Scientist: The target is a rhodanese-like domain-containing protein from Flavobacteriaceae: MITLEDFKKEVIGKNVQLIDVRTKREYISGHIDNAILIPIANKEYFITEVQKLDKNKPVYIYCHTGVRSKKASSLLEEIGFLKIYNFTDGWKVWSKQQTP

The starting binder is a nanobody: EVQLVESGGGVVQPGGSLRLSCAASGFTVSKYFTYWYRQAAGIERELIASIFRSGDILYVDSVKGRFTISRDNSENTMYLQMNSLRAEDTGLYYCATVRRERGRATDVWGQGTLVTVSS

Where do they meet?

Colleague: On the target's helical residues K43, E44, I47, T48, Q51, L75 and E77 to I79, and its loop residues K55, N56 and G80 to L82. The binder's F33 and F52 cover a greasy patch around target I79, while its R53, K64 and D107 form salt bridges. Numbering is sequential, with no antibody scheme. All structures and outcomes here are computational predictions, not measurements.

Scientist: What happens with R100S, A105L and D107Y in the binder's CDR3?

Colleague: R100 hydrogen-bonds to the backbone of target E77 and lies against G80 and L82. A105 meets target L82 and makes a backbone hydrogen bond to N56, and D107 pairs with target K55. The variant ranks lower than the start and cannot be placed reliably. Lost polar contacts or crowding could be responsible.

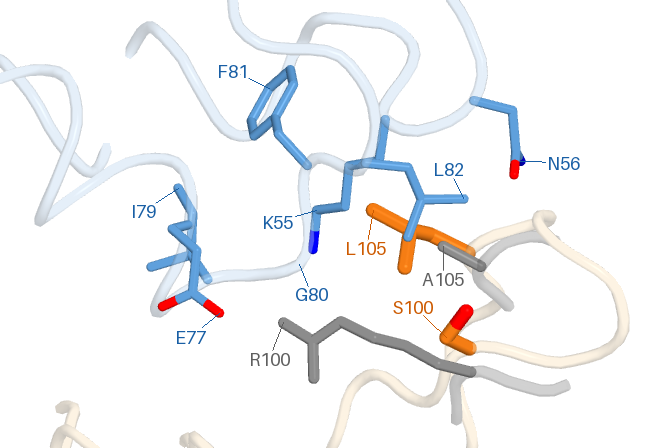
A105L and R100S near target N56, E77 and L82, with old side chains gray, new ones orange and target residues blue. Throughout, dashed lines are the polar contacts of just the one model drawn; the discussion ignores those that don't recur across predictions.

Scientist: And L58K, in CDR2?

Colleague: L58 rests against target K43. Lysine ranks lower. Its contacts are uncertain, but two neighboring positive charges would plausibly repel.

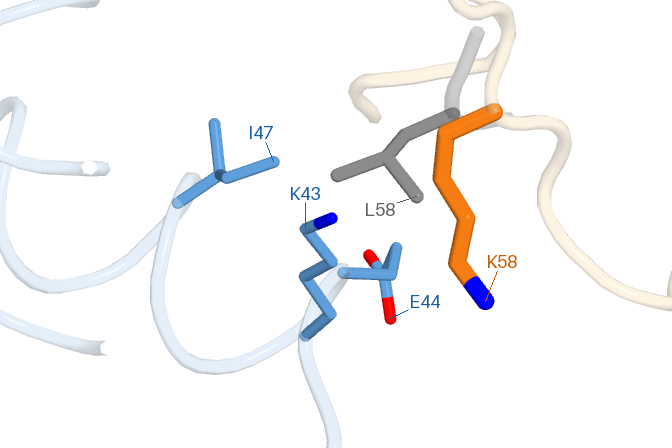
L58K beside target K43, E44 and I47.

Scientist: What about R100S, R104N and D107Y in CDR3?

Colleague: R100 and D107 hold target E77 and K55, while R104 only grazes target N56 and L82. This trial ranks lower, without a dependable pose. It shares R100S and D107Y with the first, which casts suspicion on that pair without separating them.

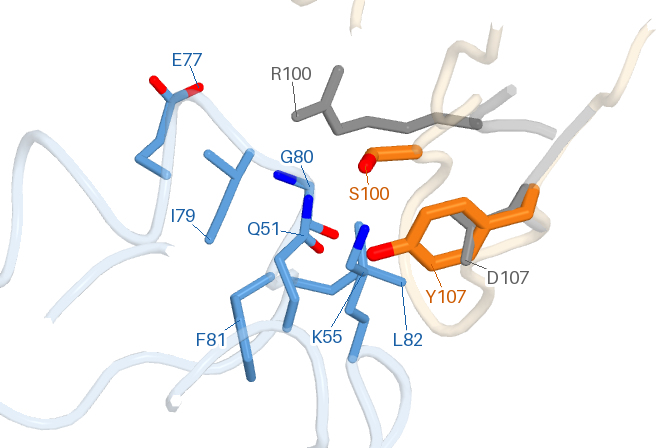
R100S and D107Y near target K55, E77 and L82.

Scientist: How does V98L fare?

Colleague: V98, in CDR3, sits against target K55 and G80. With leucine the design ranks lower, and its placement is unclear. There may be too little room for a longer side chain.

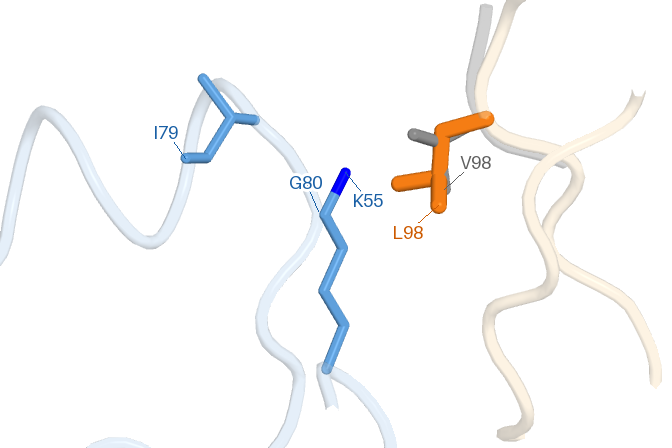
V98L beside target K55, I79 and G80.

Scientist: And F52R, in CDR2?

Colleague: F52 covers target I47, L75, E78 and I79. The substitution ranks lower. No reliable pose emerges, but this mostly nonpolar patch probably suits a ring better than a charge that must shed water, even with target E78 nearby.

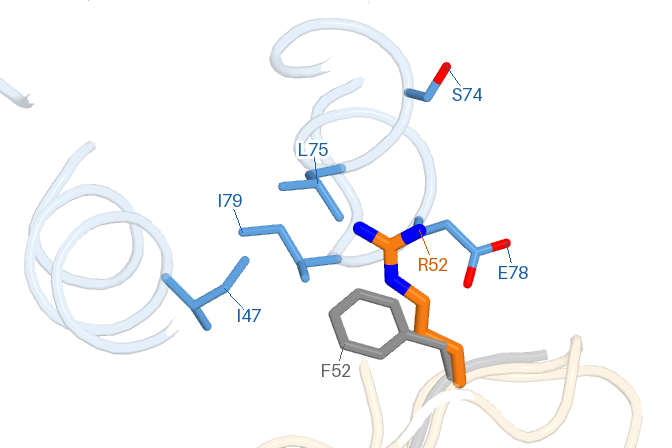
F52R among target I47, L75, E78 and I79.

Scientist: What does V29L do in CDR1?

Colleague: V29 has no consistent contact with the target. The variant ranks higher and becomes the current lead. L29 makes none either, but binder F33 takes over target I47 from binder F52, and binder Y35 and L58 gain target Q51 and E44, respectively. Leucine may shift how the loop sits.

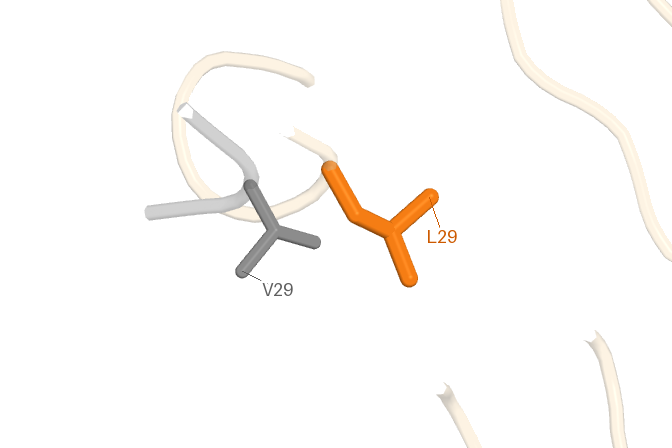
V29L, with no target residue close enough to draw.

Scientist: With L29 carried forward, what about R53H in CDR2?

Colleague: R53 forms salt bridges with target E77 and E78, and also lies against E78 with a backbone hydrogen bond. Histidine ranks far lower, leaving the pose unresolved. Being shorter and mostly neutral, it probably cannot engage both acids.

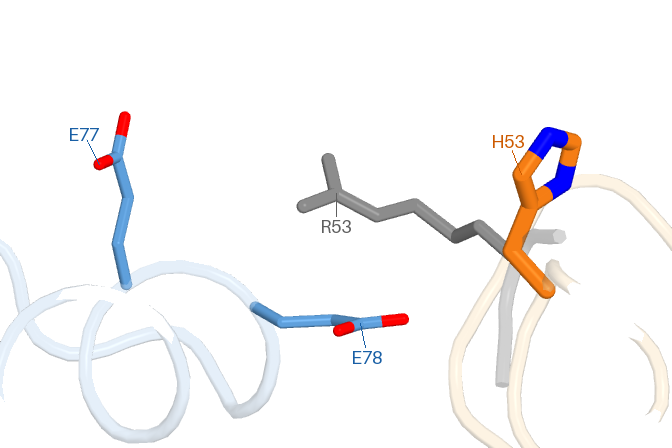
R53H beside target E77 and E78.

Scientist: And R53Y, A105N and D107R together?

Colleague: R53 holds that acidic pair, A105 touches target K55, N56 and L82, and D107 pairs with target K55. The combination ranks far lower. Its contacts are unknown, but removing a positive charge near the acids and adding one near a lysine could both hurt.

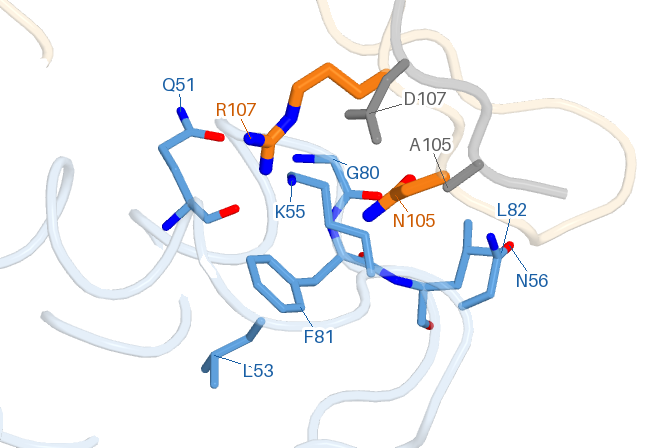
A105N and D107R near target K55, N56 and L82.

Scientist: What comes of V98T, R99I and R100K in CDR3?

Colleague: V98 meets target K55 and G80, and R99 has no regular partner. R100 now forms a salt bridge with target E77 and lies along G80 and L82. This trial ranks higher, so all three enter the current lead. T98 keeps valine's contacts, I99 stays uninvolved, and K100 keeps target G80 and L82, without the bridge here. Binder Y35 gains contact with target I47 and a hydrogen bond to Q51. Threonine, valine-sized but polar, may suit a neighboring lysine, though no substitution can take sole credit.

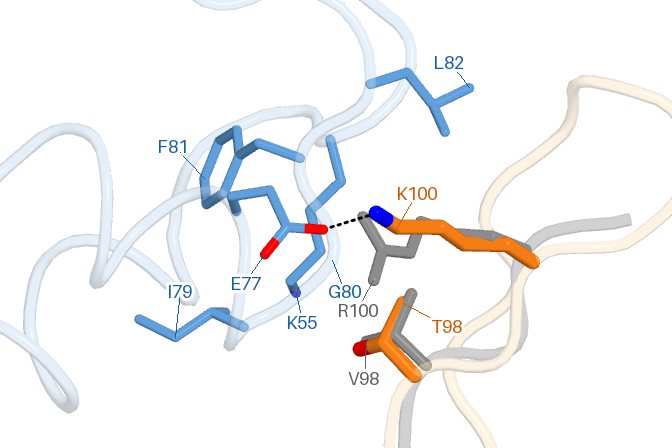
R100K and V98T near target K55, E77, G80 and L82.

Scientist: What about T98E from there?

Colleague: T98 lies against target K55 and G80. Glutamate ranks far lower, with no trustworthy placement. One might expect it to pair with the lysine, but like leucine it may be too long, and burying its charge could add a cost.

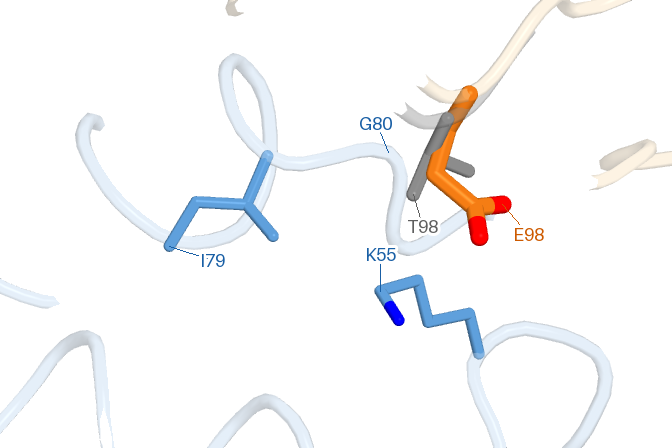
T98E beside target K55, I79 and G80.

Scientist: And T28I, in CDR1?

Colleague: T28 makes no lasting target contact. The ranking is about the same, so threonine stays. I28 also finds no partner, and binder T98 loses target G80. Position 28 seems to matter little.

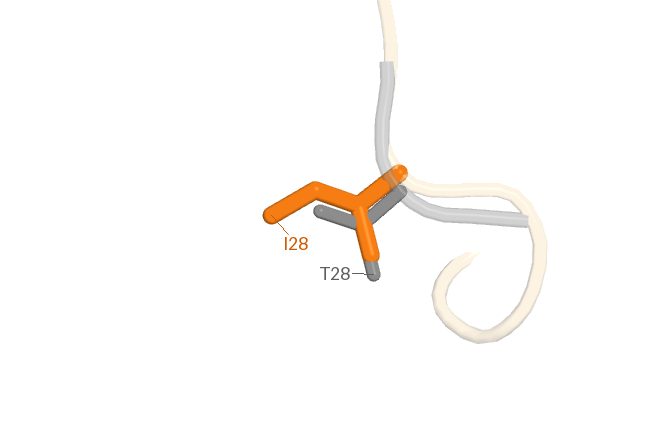
T28I, with no target residue near enough to show.

Scientist: How about L58G?

Colleague: L58 now leans on target K43 and E44. Glycine ranks about level, and the current lead keeps leucine. G58 just brushes target E44, and binder Y35 loses target I47. Leucine's packing looks dispensable, suggesting that L58K suffers from the added charge.

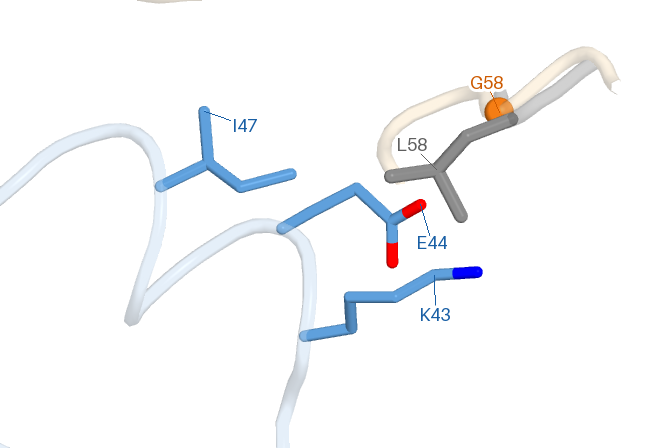
L58G beside target K43, E44 and I47.

Scientist: What does T34M do in CDR1?

Colleague: T34 has no stable target contact, though it lies between the binder's interface residues F33 and Y35. Methionine ranks higher and joins the current lead. It makes no stable contact either, but binder T98 gains a hydrogen bond to target K55 and loses G80. Better packing within the nanobody is possible; the contacts don't settle it.

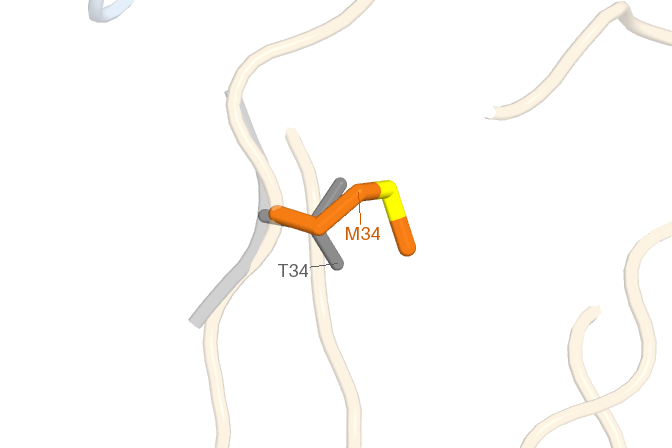
T34M, with no target residue within drawing range.

Scientist: And Y35Q in CDR1, with K100T and G103I in CDR3?

Colleague: Y35 lies against target I47 and Q51, hydrogen-bonding to the latter. In the current lead K100 bridges to target E77 and touches G80 and L82, while G103 skims target L82. The set ranks lower. Q35 keeps only the hydrogen bond, T100 only the packing, and I103 grazes target N56 and L82. Binder T98 trades its hydrogen bond to target K55 for contact with G80. Losing the ring or the charge could explain it.

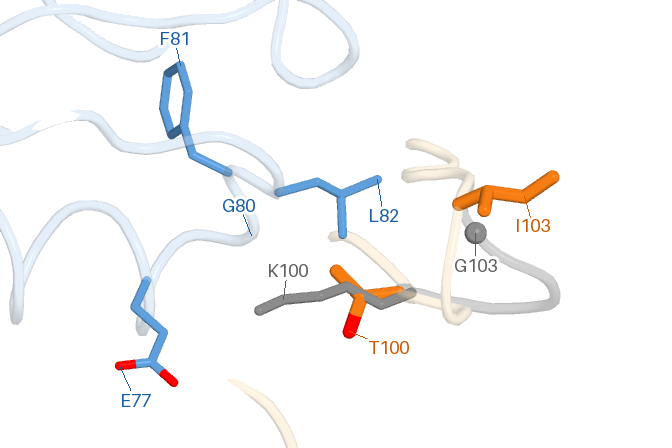
K100T and G103I near target E77, G80 and L82.

Scientist: What about F33N, R53S and K100S, one in each CDR?

Colleague: F33 covers target I47, E78 and I79, R53 pairs with target E77 and E78, and K100 with target E77. This variant ranks far lower and has no well-defined pose. Stripping away nonpolar cover and salt bridges together is the likely cause.

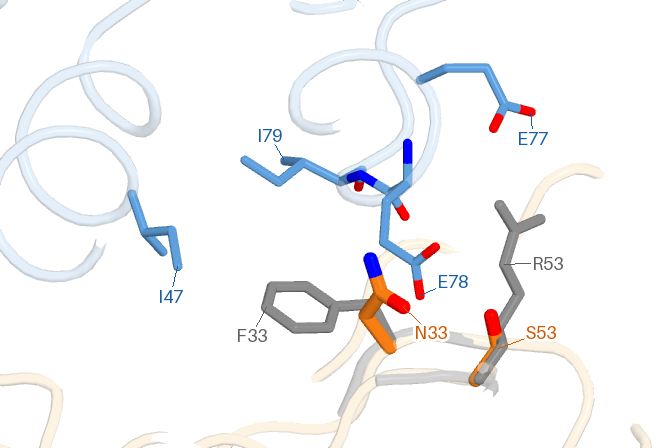
F33N and R53S near target I47, E77, E78 and I79.

Scientist: And M34S, R102G and D107E?

Colleague: Neither M34 nor CDR3's R102 consistently touches the target, while D107 pairs with target K55. The result ranks lower. E107 keeps the bridge, and S34 and G102 remain without partners. Binder F52 regains target I47, but binder F33 loses target E78, Y35 its hydrogen bond to target Q51, and R53 its backbone bond to target E78. That fits position 34 supporting CDR1, though this trial doesn't isolate it.

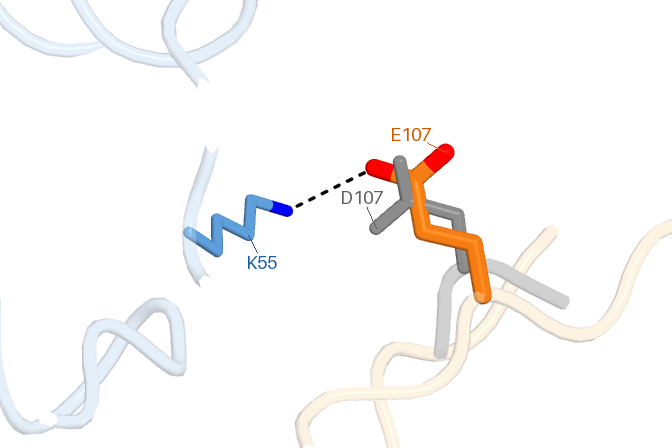
D107E beside target K55.

Scientist: How does T98E fare with M34 present?

Colleague: Here T98 both touches and hydrogen-bonds to target K55. Again glutamate ranks far lower, with its contacts unresolved. A cramped site remains the likely explanation.

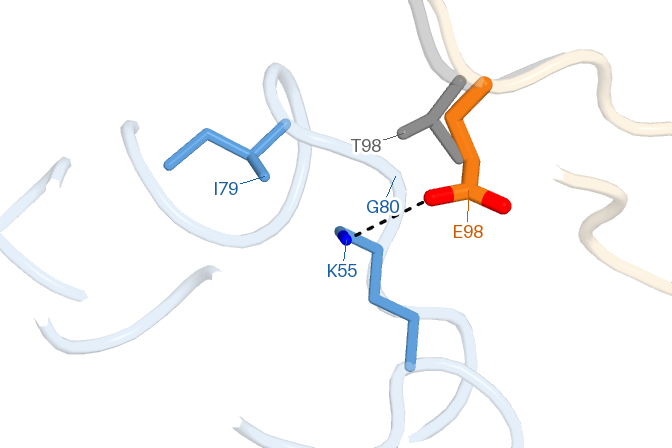
T98E near target K55, I79 and G80.

Scientist: And A105D, in CDR3?

Colleague: A105 nestles against target K55 and L82, with a backbone hydrogen bond to N56. With aspartate the design ranks far lower and cannot be placed with confidence. A larger, charged group probably fits poorly against the leucine, despite the lysine nearby.

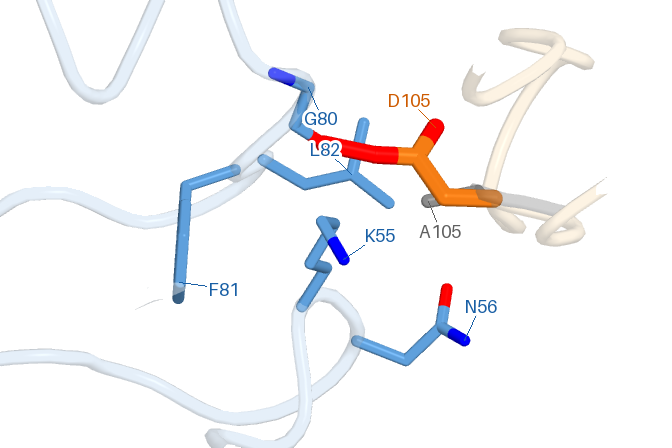
A105D among target K55, N56 and L82.

Scientist: Which design is best overall?

Colleague: The one carrying V29L, T34M, V98T, R99I and R100K: EVQLVESGGGVVQPGGSLRLSCAASGFTLSKYFMYWYRQAAGIERELIASIFRSGDILYVDSVKGRFTISRDNSENTMYLQMNSLRAEDTGLYYCATTIKERGRATDVWGQGTLVTVSS

It ranks far higher than the start, and its interface is predicted with moderate confidence.

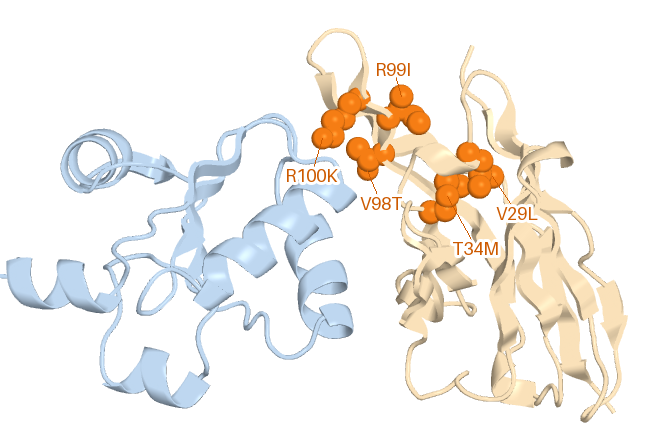
The final complex, with the target pale blue, the binder pale orange and side chains that differ from the start as orange spheres.

Scientist: So what does this target want from a binder?

Colleague: The predictions favor aromatic rings at binder positions 33, 35 and 52, over target I47, Q51, L75, E78 and I79. They favor arginine at binder 53 facing target E77 and E78, and probably a positive charge at binder 100 and an acid at 107, facing target E77 and K55. Of these positions, only 52 and 53 are tested alone.

Near target K55 they prefer small, uncharged side chains, such as the binder's T98 and A105. Larger nonpolar residues at binder 29 and 34 help, apparently indirectly. They disfavor lysine at binder 58, arginine at 52, leucine at 98, and especially histidine at 53 or an acid at 98 or 105, however inviting the target's nearby lysine looks.